# Reading a Binder Interface: Questions and Answers on a CheD Minibinder

Target, probable chemoreceptor glutamine deamidase CheD from Cytophagales (possibly one domain of it): MKRVILNIGDAHAVEGAATFTCFGLGSCIGLFLQDRTLDLSGGAHIMLPEDTTSSHACAGKYYNVRGAIDHLLKQFARKGSSLKSIRAKITGGANVIQSMYNVGSLNAESTLHHLTRRGVYIAATDVGGFESRTVNFNTHTGGLNITNPGRPGERTI

Starting binder, a 91-residue minibinder: SKERKKLLKKLKELYEEYLEENKEEIEKKAEEIFKASGITKEESEEHPGLVENVVFDLVQHKIYDNMTEEQREKFFKMSLKERIDFIKKNR

Predicted complex (target, then binder):
């Protein structure tokens, strides 16, 4: 099975079976989209909650919520996907440094808001808290596997 | 748990030390990310915690980037204490 490592700012769509991996999501969001009717999946590792009009396509990196989501949806549309066939799973958004300015919350809220505004069905969420996450999205099963530092067991949503 | 919280605090302190050792590189990368994202200096000043979080995430990922894929797979299965020890040993 093909493995796609999503570094900060990556937003990639693939056809067929793959595993998307985000290592160590702190305040960042792991976003995973799937259209099972086309065997089409996408993933993004999003760092920033706000978007300005100038942030969409700088050097193929998509650091903010709007840029990453819009890029993935554009790639899905180019492959013939319709919004009604797309489902999303999101995770991350932790306040690891326990800052009063909770960027993780802002990232999660921005992601949920923009997905909703675009009309994308949100199938599962696992956001917030104080601990980083390492995640693997299996496009064949549609499962999003989540682990935290040193905790026994894992969970799939 | 309180023990887990203590270990997470130690890991955060270790990341702060790593930041100081790599400050110029990490701050330059953060500036590049903000510029690429259309975030002005004024906007970043309105959100003082944003810069702090970006810098922290970059430190974390610089540590991960210094690992092989095999090391990362093992690292993310380690206990918090083992992770702290691993980072110290491989600095």
């Amino acid at each position: 099975m093909k493995r796609v490592i999503l570094n900060i700012g990556d937003a990639h769509a693939v056809e067929g079976a793959a595993t998307f991996t985000c290592f160590g999501l702190g305040s960042c969001i792991g976003l995973f989209l799937q259209d099972r009717t086309l065997d089409l999946s996408g993933g993004a590792h999003i760092m920033l909650p706000e978007d300005t009009t100038s942030s969409h396509a700088c050097a193929g990196k998509y650091y903010n919520v709007r840029g990453a989501i819009d890029h993935l949806l554009k790639q899905f549309a180019r492959k013939g996907s319709s919004l009604k066939s797309i489902r999303a799973k999101i995770t991350g958004g932790a306040n690891v440094i326990q800052s009063m300015y909770n960027v993780g919350s802002l990232n999660a809220e921005s992601t949920l808001h923009h997905l909703t505004r675009r009309g994308v069905y949100i199938a599962a969420t696992d956001v917030g808290g104080f601990e980083s996450r390492t995640v693997n999205f299996n496009t064949h099963t549609g499962g999003l596997n989540i682990t935290n530092p040193g905790r026994p067991g894992e969970r799939t949503i | 748990s309180k023990e887990r919280k203590k270990l997470l605090k130690k890991l955060k302190e270790l990341y702060e030390e790593y930041l100081e050792e790599n400050k110029e590189e990490i701050e330059k990368k953060a500036e590049e990310i903000f510029k690429a994202s259309g975030i002005t200096k004024e906007e970043s000043e309105e959100h003082p915690g944003l810069v702090e979080n970006v810098v922290f995430d970059l430190v974390q990922h610089k540590i991960y980037d210094n690992m092989t894929e095999e090391q990362r797979e093992k690292f993310f299965k380690m206990s918090l204490k083992e992770r702290i020890d691993f980072i110290k040993k491989n600095r």

CheD enzymes act on chemoreceptors in bacterial chemotaxis. The site used here is mostly loops, edged by strands and a little helix. Greasy and aromatic target residues run through it: I8, F23, M47, L48, Y63, I97 and Y101. Charge sits toward the edges, with R3 and R151 positive and E131 negative. The starting binder is modelled as meeting this surface mainly with helices 1, 3 and 4.

Structures and effects alike are computed, not measured: every outcome below rests on how a structure prediction model rates the interface. Each step tests substitutions on the parent, the best design so far.

## Step 1

Tell me whether R4->K/L50->P/F76->L affects how the binder is predicted to bind the target.

In the parent, helix 1's R4 forms a salt bridge with the target's E131, though it also lies near the like-charged R151. L50 in helix 3 rests against the target's L48, Y101 and V103, and F76 in helix 4 covers F23, G24 and T134.

It seems to: predicted binding weakens, and the parent stays. The model settles on no reliable placement for the variant, so its contacts can't be read. Proline disfavors the middle of a helix, which may contribute, but the three substitutions can't be separated.

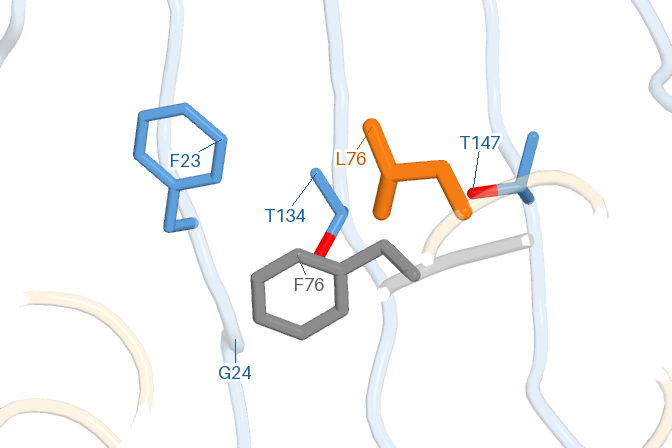
Close-up of F76->L, with the old side chain in gray, the new one in orange and target residues F23, G24, T134 and T147 in blue. Only one of the repeated predictions is pictured each time, with dashes for its possible hydrogen bonds; the text counts only contacts that most of the models share.

## Step 2

Does E73->D strengthen or weaken the predicted complex with the target?

E73, in helix 4, forms a salt bridge with the target's R3. Aspartate carries the same negative charge on a shorter side chain.

It strengthens it, by a large predicted margin, and the variant becomes the parent. D73 keeps the salt bridge with R3. Nearby, the binder's L80 now rests on the target's G150, while M78 loses a backbone hydrogen bond to that same glycine. The shorter acid may simply fit better opposite R3, but these contacts don't explain so large a gain.

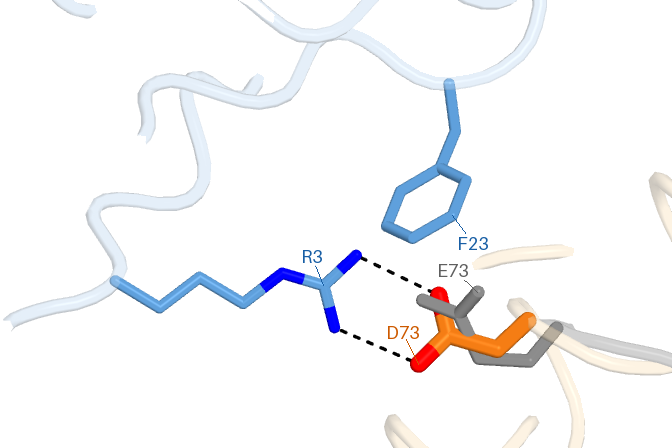
Close-up of E73->D, with target residues R3 and F23.

## Step 3

Could R4->S/V54->A give the binder a tighter predicted hold on the target?

In the new parent, R4 does several jobs: a salt bridge with the target's E131, a hydrogen bond to the backbone of P149, and contact with R151 despite the like charge. V54, in helix 3, presses on the target's M47.

No, a looser hold is predicted, and the parent stays. S4 keeps only a faint touch on G150, while A54 still reaches M47. Serine is short and uncharged, so losing the arginine's contacts is a plausible cause, though the smaller side chain at 54 may contribute.

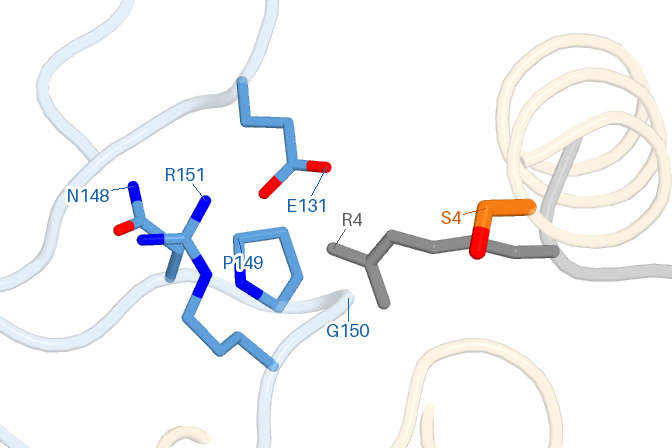
Close-up of R4->S, with target residues E131, N148, P149, G150 and R151.

## Step 4

Does A36->V/R83->Q do anything to predicted binding at all?

A36, in helix 1, sits against the target's C58 and Y63. R83, in helix 5, lies along P149.

Yes, it strengthens it plainly, and the double variant becomes the parent. V36 meets the same two target residues, and Q83 is left with light contact to P149 and G150. Elsewhere, the binder's L8 now touches E131, and K12 makes a hydrogen bond to the backbone of I97. Valine's larger greasy surface suits the C58 and Y63 patch, which may help, but the pair was tested only together.

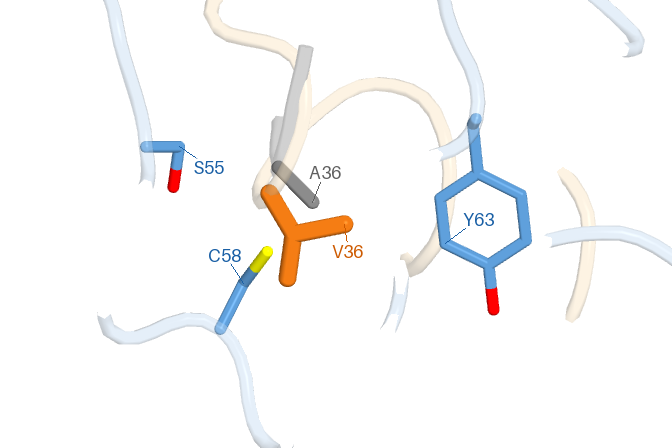
Close-up of A36->V, with target residues S55, C58 and Y63.

## Step 5

When you have a moment, I would like to know how the R4->S/K12->E/I33->E variant compares with the parent in its predicted affinity for the target.

All three positions lie on helix 1. R4 has the contacts described in step 3. K12 lies against the target's I97 and bonds to its backbone, and I33 nestles against M47 and Y63.

It falls far short of the parent in the prediction, and the parent stays. No trustworthy placement emerges, so there are no new contacts to interpret. Putting a charged glutamate where I33 met greasy residues is a likely problem, but the other two substitutions may share the blame.

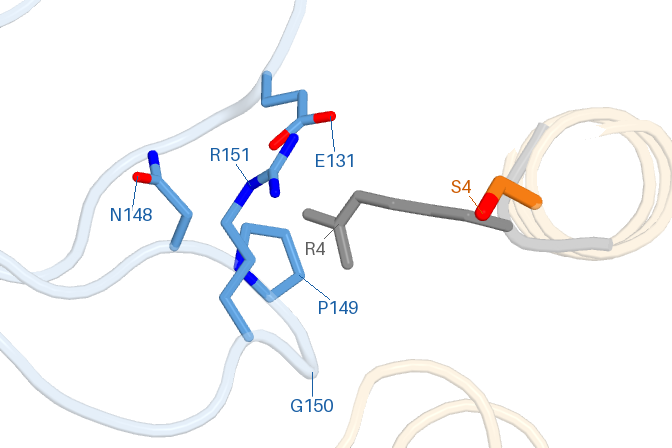
Close-up of R4->S, the variant laid onto the earlier design's pose, with target residues E131, N148, P149, G150 and R151.

## Step 6

Tell me whether N53->D/Q60->K/R72->K affects how the binder is predicted to bind the target.

N53, in helix 3, touches the target's I97 and V103. Q60, further along that helix, has no lasting contact. R72, in helix 4, lies over F23.

It seems to: predicted binding improves plainly, and the triple variant becomes the parent. D53 gives up I97 but keeps V103 and gains a hydrogen bond to S27. K60 lightly brushes G24, G26 and S132, and K72 still covers F23. The new bond from D53 may help, though no single substitution can claim the gain.

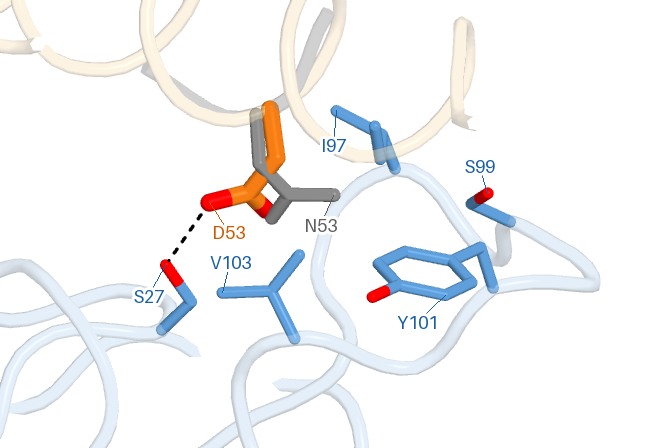
Close-up of N53->D, with target residues S27, I97, S99, Y101 and V103.

## Step 7

Does E27->L/D57->N strengthen or weaken the predicted complex with the target?

E27, in helix 1, has no lasting target contact. D57, in helix 3, hydrogen-bonds to the target's S27.

It does neither in the prediction, and the parent stays. L27 remains without a contact. N57 keeps the bond to S27 and also touches M47, while the neighboring L58 loses its own hold on M47. Asparagine is about the size of aspartate and still polar, which probably explains why the bond survives.

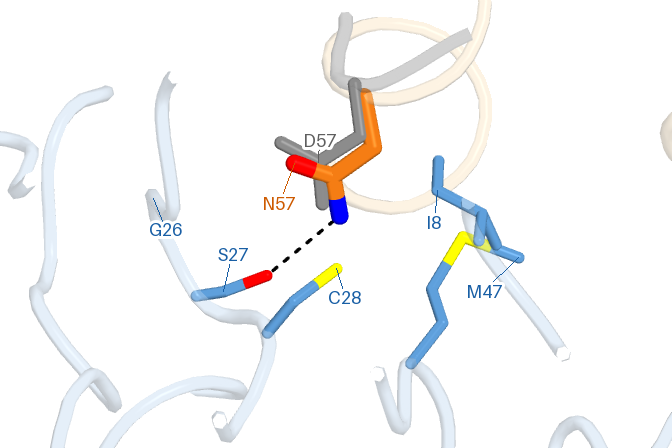
Close-up of D57->N, with target residues I8, G26, S27, C28 and M47.

## Step 8

Could E45->K/S79->P give the binder a tighter predicted hold on the target?

E45, in helix 2, has no lasting contact with the target. S79, in a loop, only grazes G150.

No, the predicted hold is looser, and the parent stays. P79 sits more firmly on G150, and D53 gains hydrogen bonds to S99 and to the backbone of V103. But R4 gives up its salt bridge with E131 and its bond to P149, bonding to the backbone of F130 instead. With contacts both won and lost, the cause remains unclear.

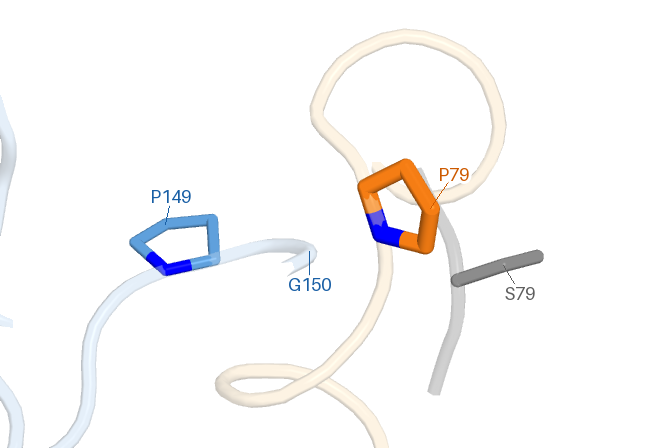
Close-up of S79->P, with target residues P149 and G150.

## Step 9

Does K72->V do anything to predicted binding at all?

K72, in helix 4, lies over the target's F23. Valine is shorter, greasy and uncharged.

Yes, it weakens it plainly, and the parent stays. V72 still touches F23, and two other binder residues add contacts: D53 with I97, and Y64 with F23. The contact list therefore doesn't show a loss. What does disappear is the long, positively charged side chain, and that may be what matters here.

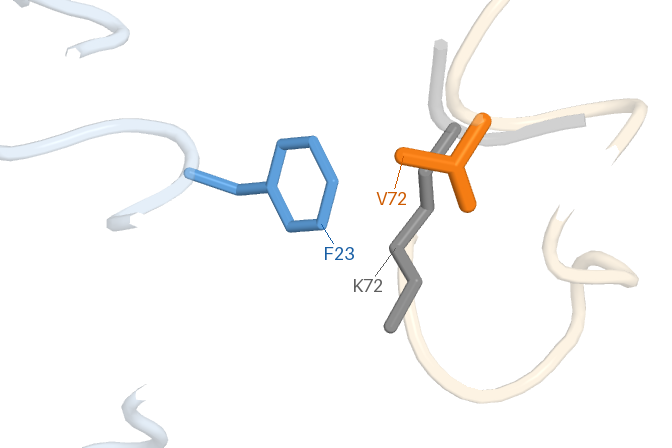
Close-up of K72->V, with target residue F23.

## Step 10

When you have a moment, I would like to know how the K12->R variant compares with the parent in its predicted affinity for the target.

K12, in helix 1, rests against the target's I97. Arginine is also long and positively charged.

It matches the parent closely in the prediction, and the parent stays. R12 keeps the contact with I97 and adds a hydrogen bond to that residue's backbone. The shared charge and similar reach probably make the two interchangeable, with the extra bond bringing no visible benefit.

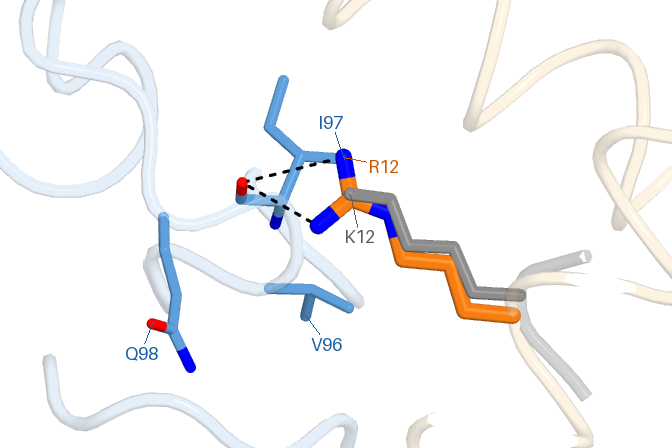
Close-up of K12->R, with target residues V96, I97 and Q98.

## Step 11

Tell me whether F56->R affects how the binder is predicted to bind the target.

F56, in helix 3, sets its aromatic ring against the target's I97.

It seems to: predicted binding weakens plainly, and the parent stays. R56 still reaches I97, but K12 loses its contact with the same residue. A charged side chain is a poorer partner for greasy isoleucine than a phenylalanine ring, which is a likely reason.

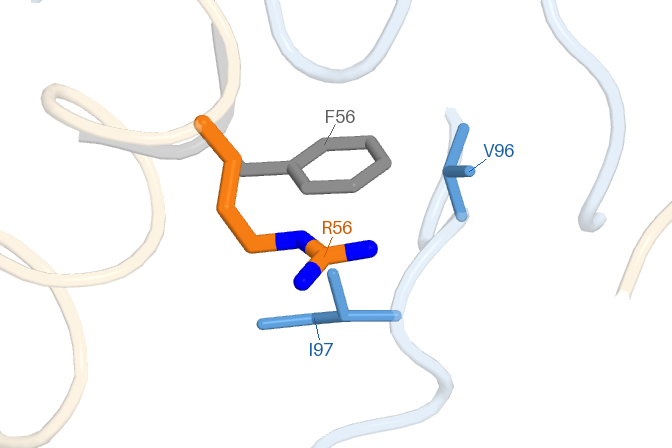
Close-up of F56->R, with target residues V96 and I97.

## Step 12

Does Y18->I/D57->N strengthen or weaken the predicted complex with the target?

Y18, in helix 1, has no lasting target contact, while D57 hydrogen-bonds to the target's S27.

It does neither in the prediction, and the parent stays. I18 makes no contact either, and N57 again holds S27 and touches M47. R4 trades E131 and P149 for the backbone of F130, the same shift as in step 8, yet here without a predicted penalty. D73 also touches F23, and K77 forms a backbone hydrogen bond with G150. These gains may offset what R4 loses.

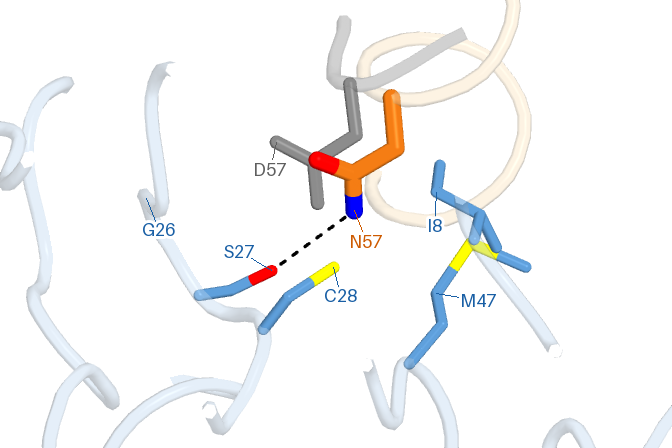
Close-up of D57->N, with target residues I8, G26, S27, C28 and M47.

## Step 13

Could E27->L/E69->L/S79->P give the binder a tighter predicted hold on the target?

E69, in helix 4, forms a salt bridge with the target's R3 and also touches I5. E27 has no lasting contact, and S79 only grazes G150.

No, the predicted hold stays similar, and so does the parent. L69 loses the salt bridge but touches R3, I5 and F23. L27 still contacts nothing, P79 remains a light touch, and D53 reaches I97. Greasy contact with I5 and F23 may make up for the lost charge pairing.

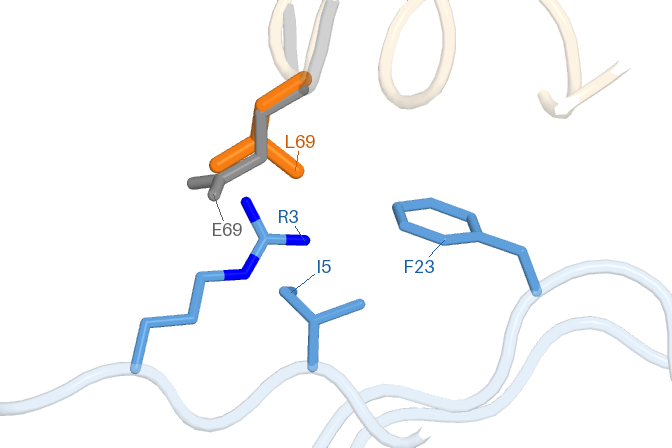
Close-up of E69->L, with target residues R3, I5 and F23.

## Step 14

Does H47->F/E52->K do anything to predicted binding at all?

H47, in a loop, sits against the target's Y101. E52, in helix 3, lies on I97.

Yes, it weakens it by a large predicted margin, and the parent stays. F47 keeps only a slight touch on Y101, K52 has no lasting contact, and E69 loses its packing against R3. The loss of contact at both positions fits the result, but the step can't say which substitution costs more.

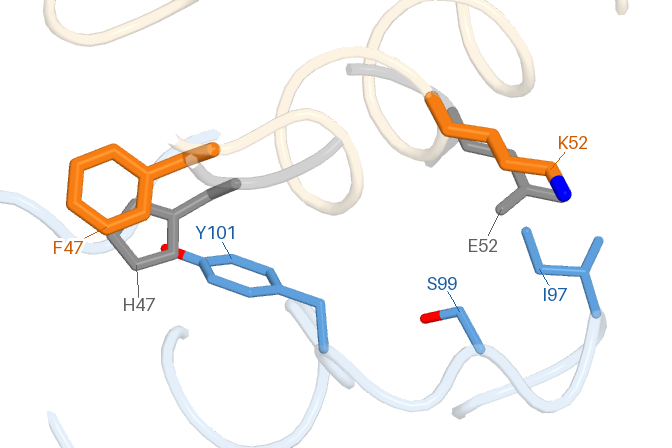
Close-up of E52->K and H47->F, with target residues I97, S99 and Y101.

## Step 15

When you have a moment, I would like to know how the L58->F/S79->G variant compares with the parent in its predicted affinity for the target.

L58, in helix 3, fits against the target's M47. S79 only grazes G150.

It falls far short of the parent in the prediction, and the parent stays. F58 leaves M47 and merely brushes I8, while G79 touches G150 as lightly as before. K12 loses I97, although D53 gains it and Y64 gains F23. Phenylalanine is bulkier than leucine and may not fit beside M47, though glycine's flexibility in the loop could also matter.

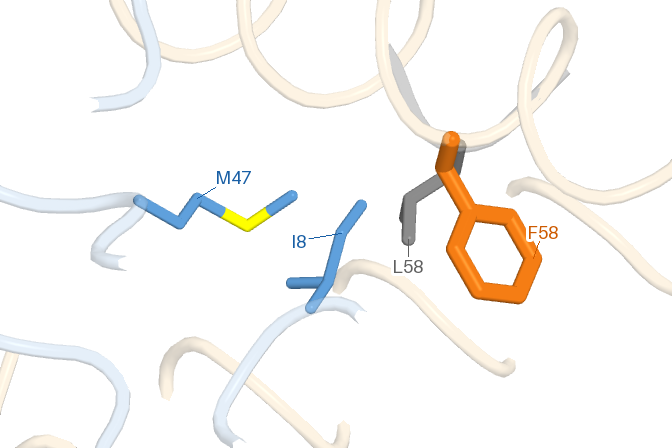
Close-up of L58->F, with target residues I8 and M47.

## Step 16

Tell me whether H61->V affects how the binder is predicted to bind the target.

H61, in helix 3, rests on the target's I8. Valine is smaller and purely greasy.

It seems to: predicted binding weakens by a large margin, and the parent stays. V61 still touches I8, but the surroundings change. D53 swaps S27 for S99 and the backbone of V103, Y64 loses G24, E69 loses its packing on R3, and D73 gains F23. Valine lacks histidine's polar ring, and that may be what upsets the neighboring contacts.

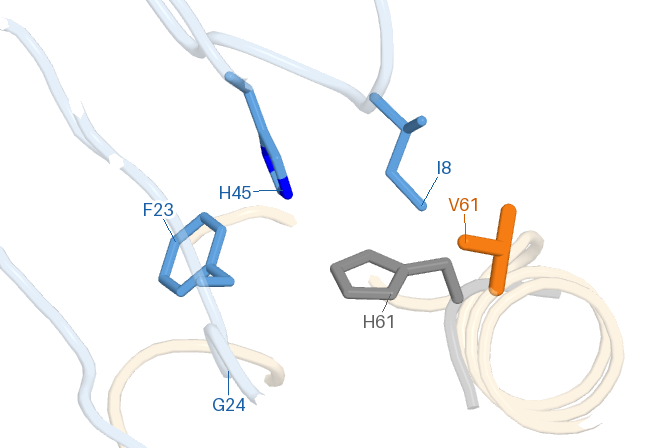
Close-up of H61->V, with target residues I8, F23, G24 and H45.

## Step 17

Does L50->I/K60->Q/D65->S strengthen or weaken the predicted complex with the target?

L50, in helix 3, packs against the target's Y101 and V103. K60 brushes G24, G26 and S132, and D65 has no lasting contact.

It weakens it by a large predicted margin, and the parent stays. I50 touches L48 and V103 only lightly, and H47 loses Y101. R4 loses P149's backbone and its packing on R151. Q60 does gain a hydrogen bond to G24's backbone, D57 gains M47, and S65 contacts nothing. Isoleucine's different branching may suit this spot poorly, though the substitutions were made together.

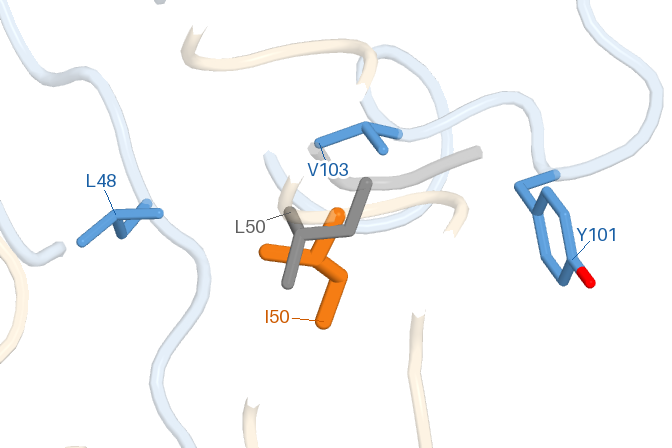
Close-up of L50->I, with target residues L48, Y101 and V103.

## The best design

The parent from step 6 remains the overall best. It carries E73->D, A36->V, R83->Q, N53->D, Q60->K and R72->K, and is predicted to bind far better than the starting design.

Best design: SKERKKLLKKLKELYEEYLEENKEEIEKKAEEIFKVSGITKEESEEHPGLVEDVVFDLVKHKIYDNMTEEQKDKFFKMSLKEQIDFIKKNR

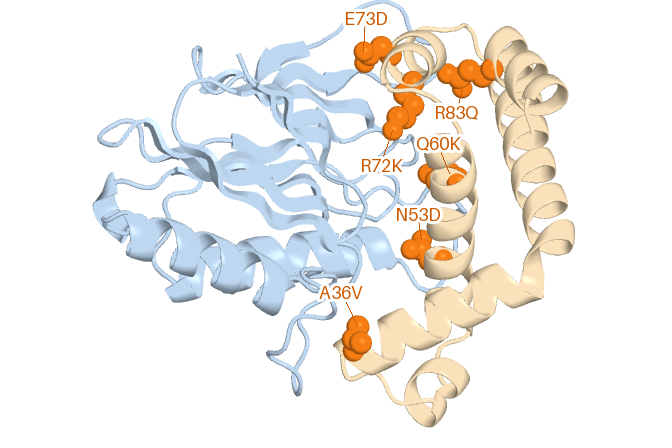
The whole final complex, with the target in pale blue, the binder in pale orange and the side chains that differ from the start as orange spheres.

## What this target wants from a binder

The predictions favor a greasy core edged with well-placed charge. In helix 3, F56 should stay aromatic against the target's I97, since arginine alone weakens the prediction. H61 deserves keeping too, because valine alone is costly even though it still reaches I8. L50 and L58 look best left as leucine, though each was changed only alongside other positions.

At the edges, charge and length matter. Aspartate at 73, facing R3, is the clearest single gain. Position 72 favors a long, positive side chain over F23, and position 12 accepts lysine or arginine beside I97. R4 is probably worth keeping near E131, but it was never changed alone.

Some positions are forgiving: 57 takes aspartate or asparagine near S27, and 69 tolerates leucine in the one combination tried. Valine at 36 and aspartate at 53 are promising, but both arrived with other substitutions.

The predictions advise against placing charge on greasy contacts, as at 56 and probably 33, and against proline within helix 3. They also warn that keeping a contact is not enough: V72, R56 and V61 all still touch their old partners, yet each is predicted to bind less well.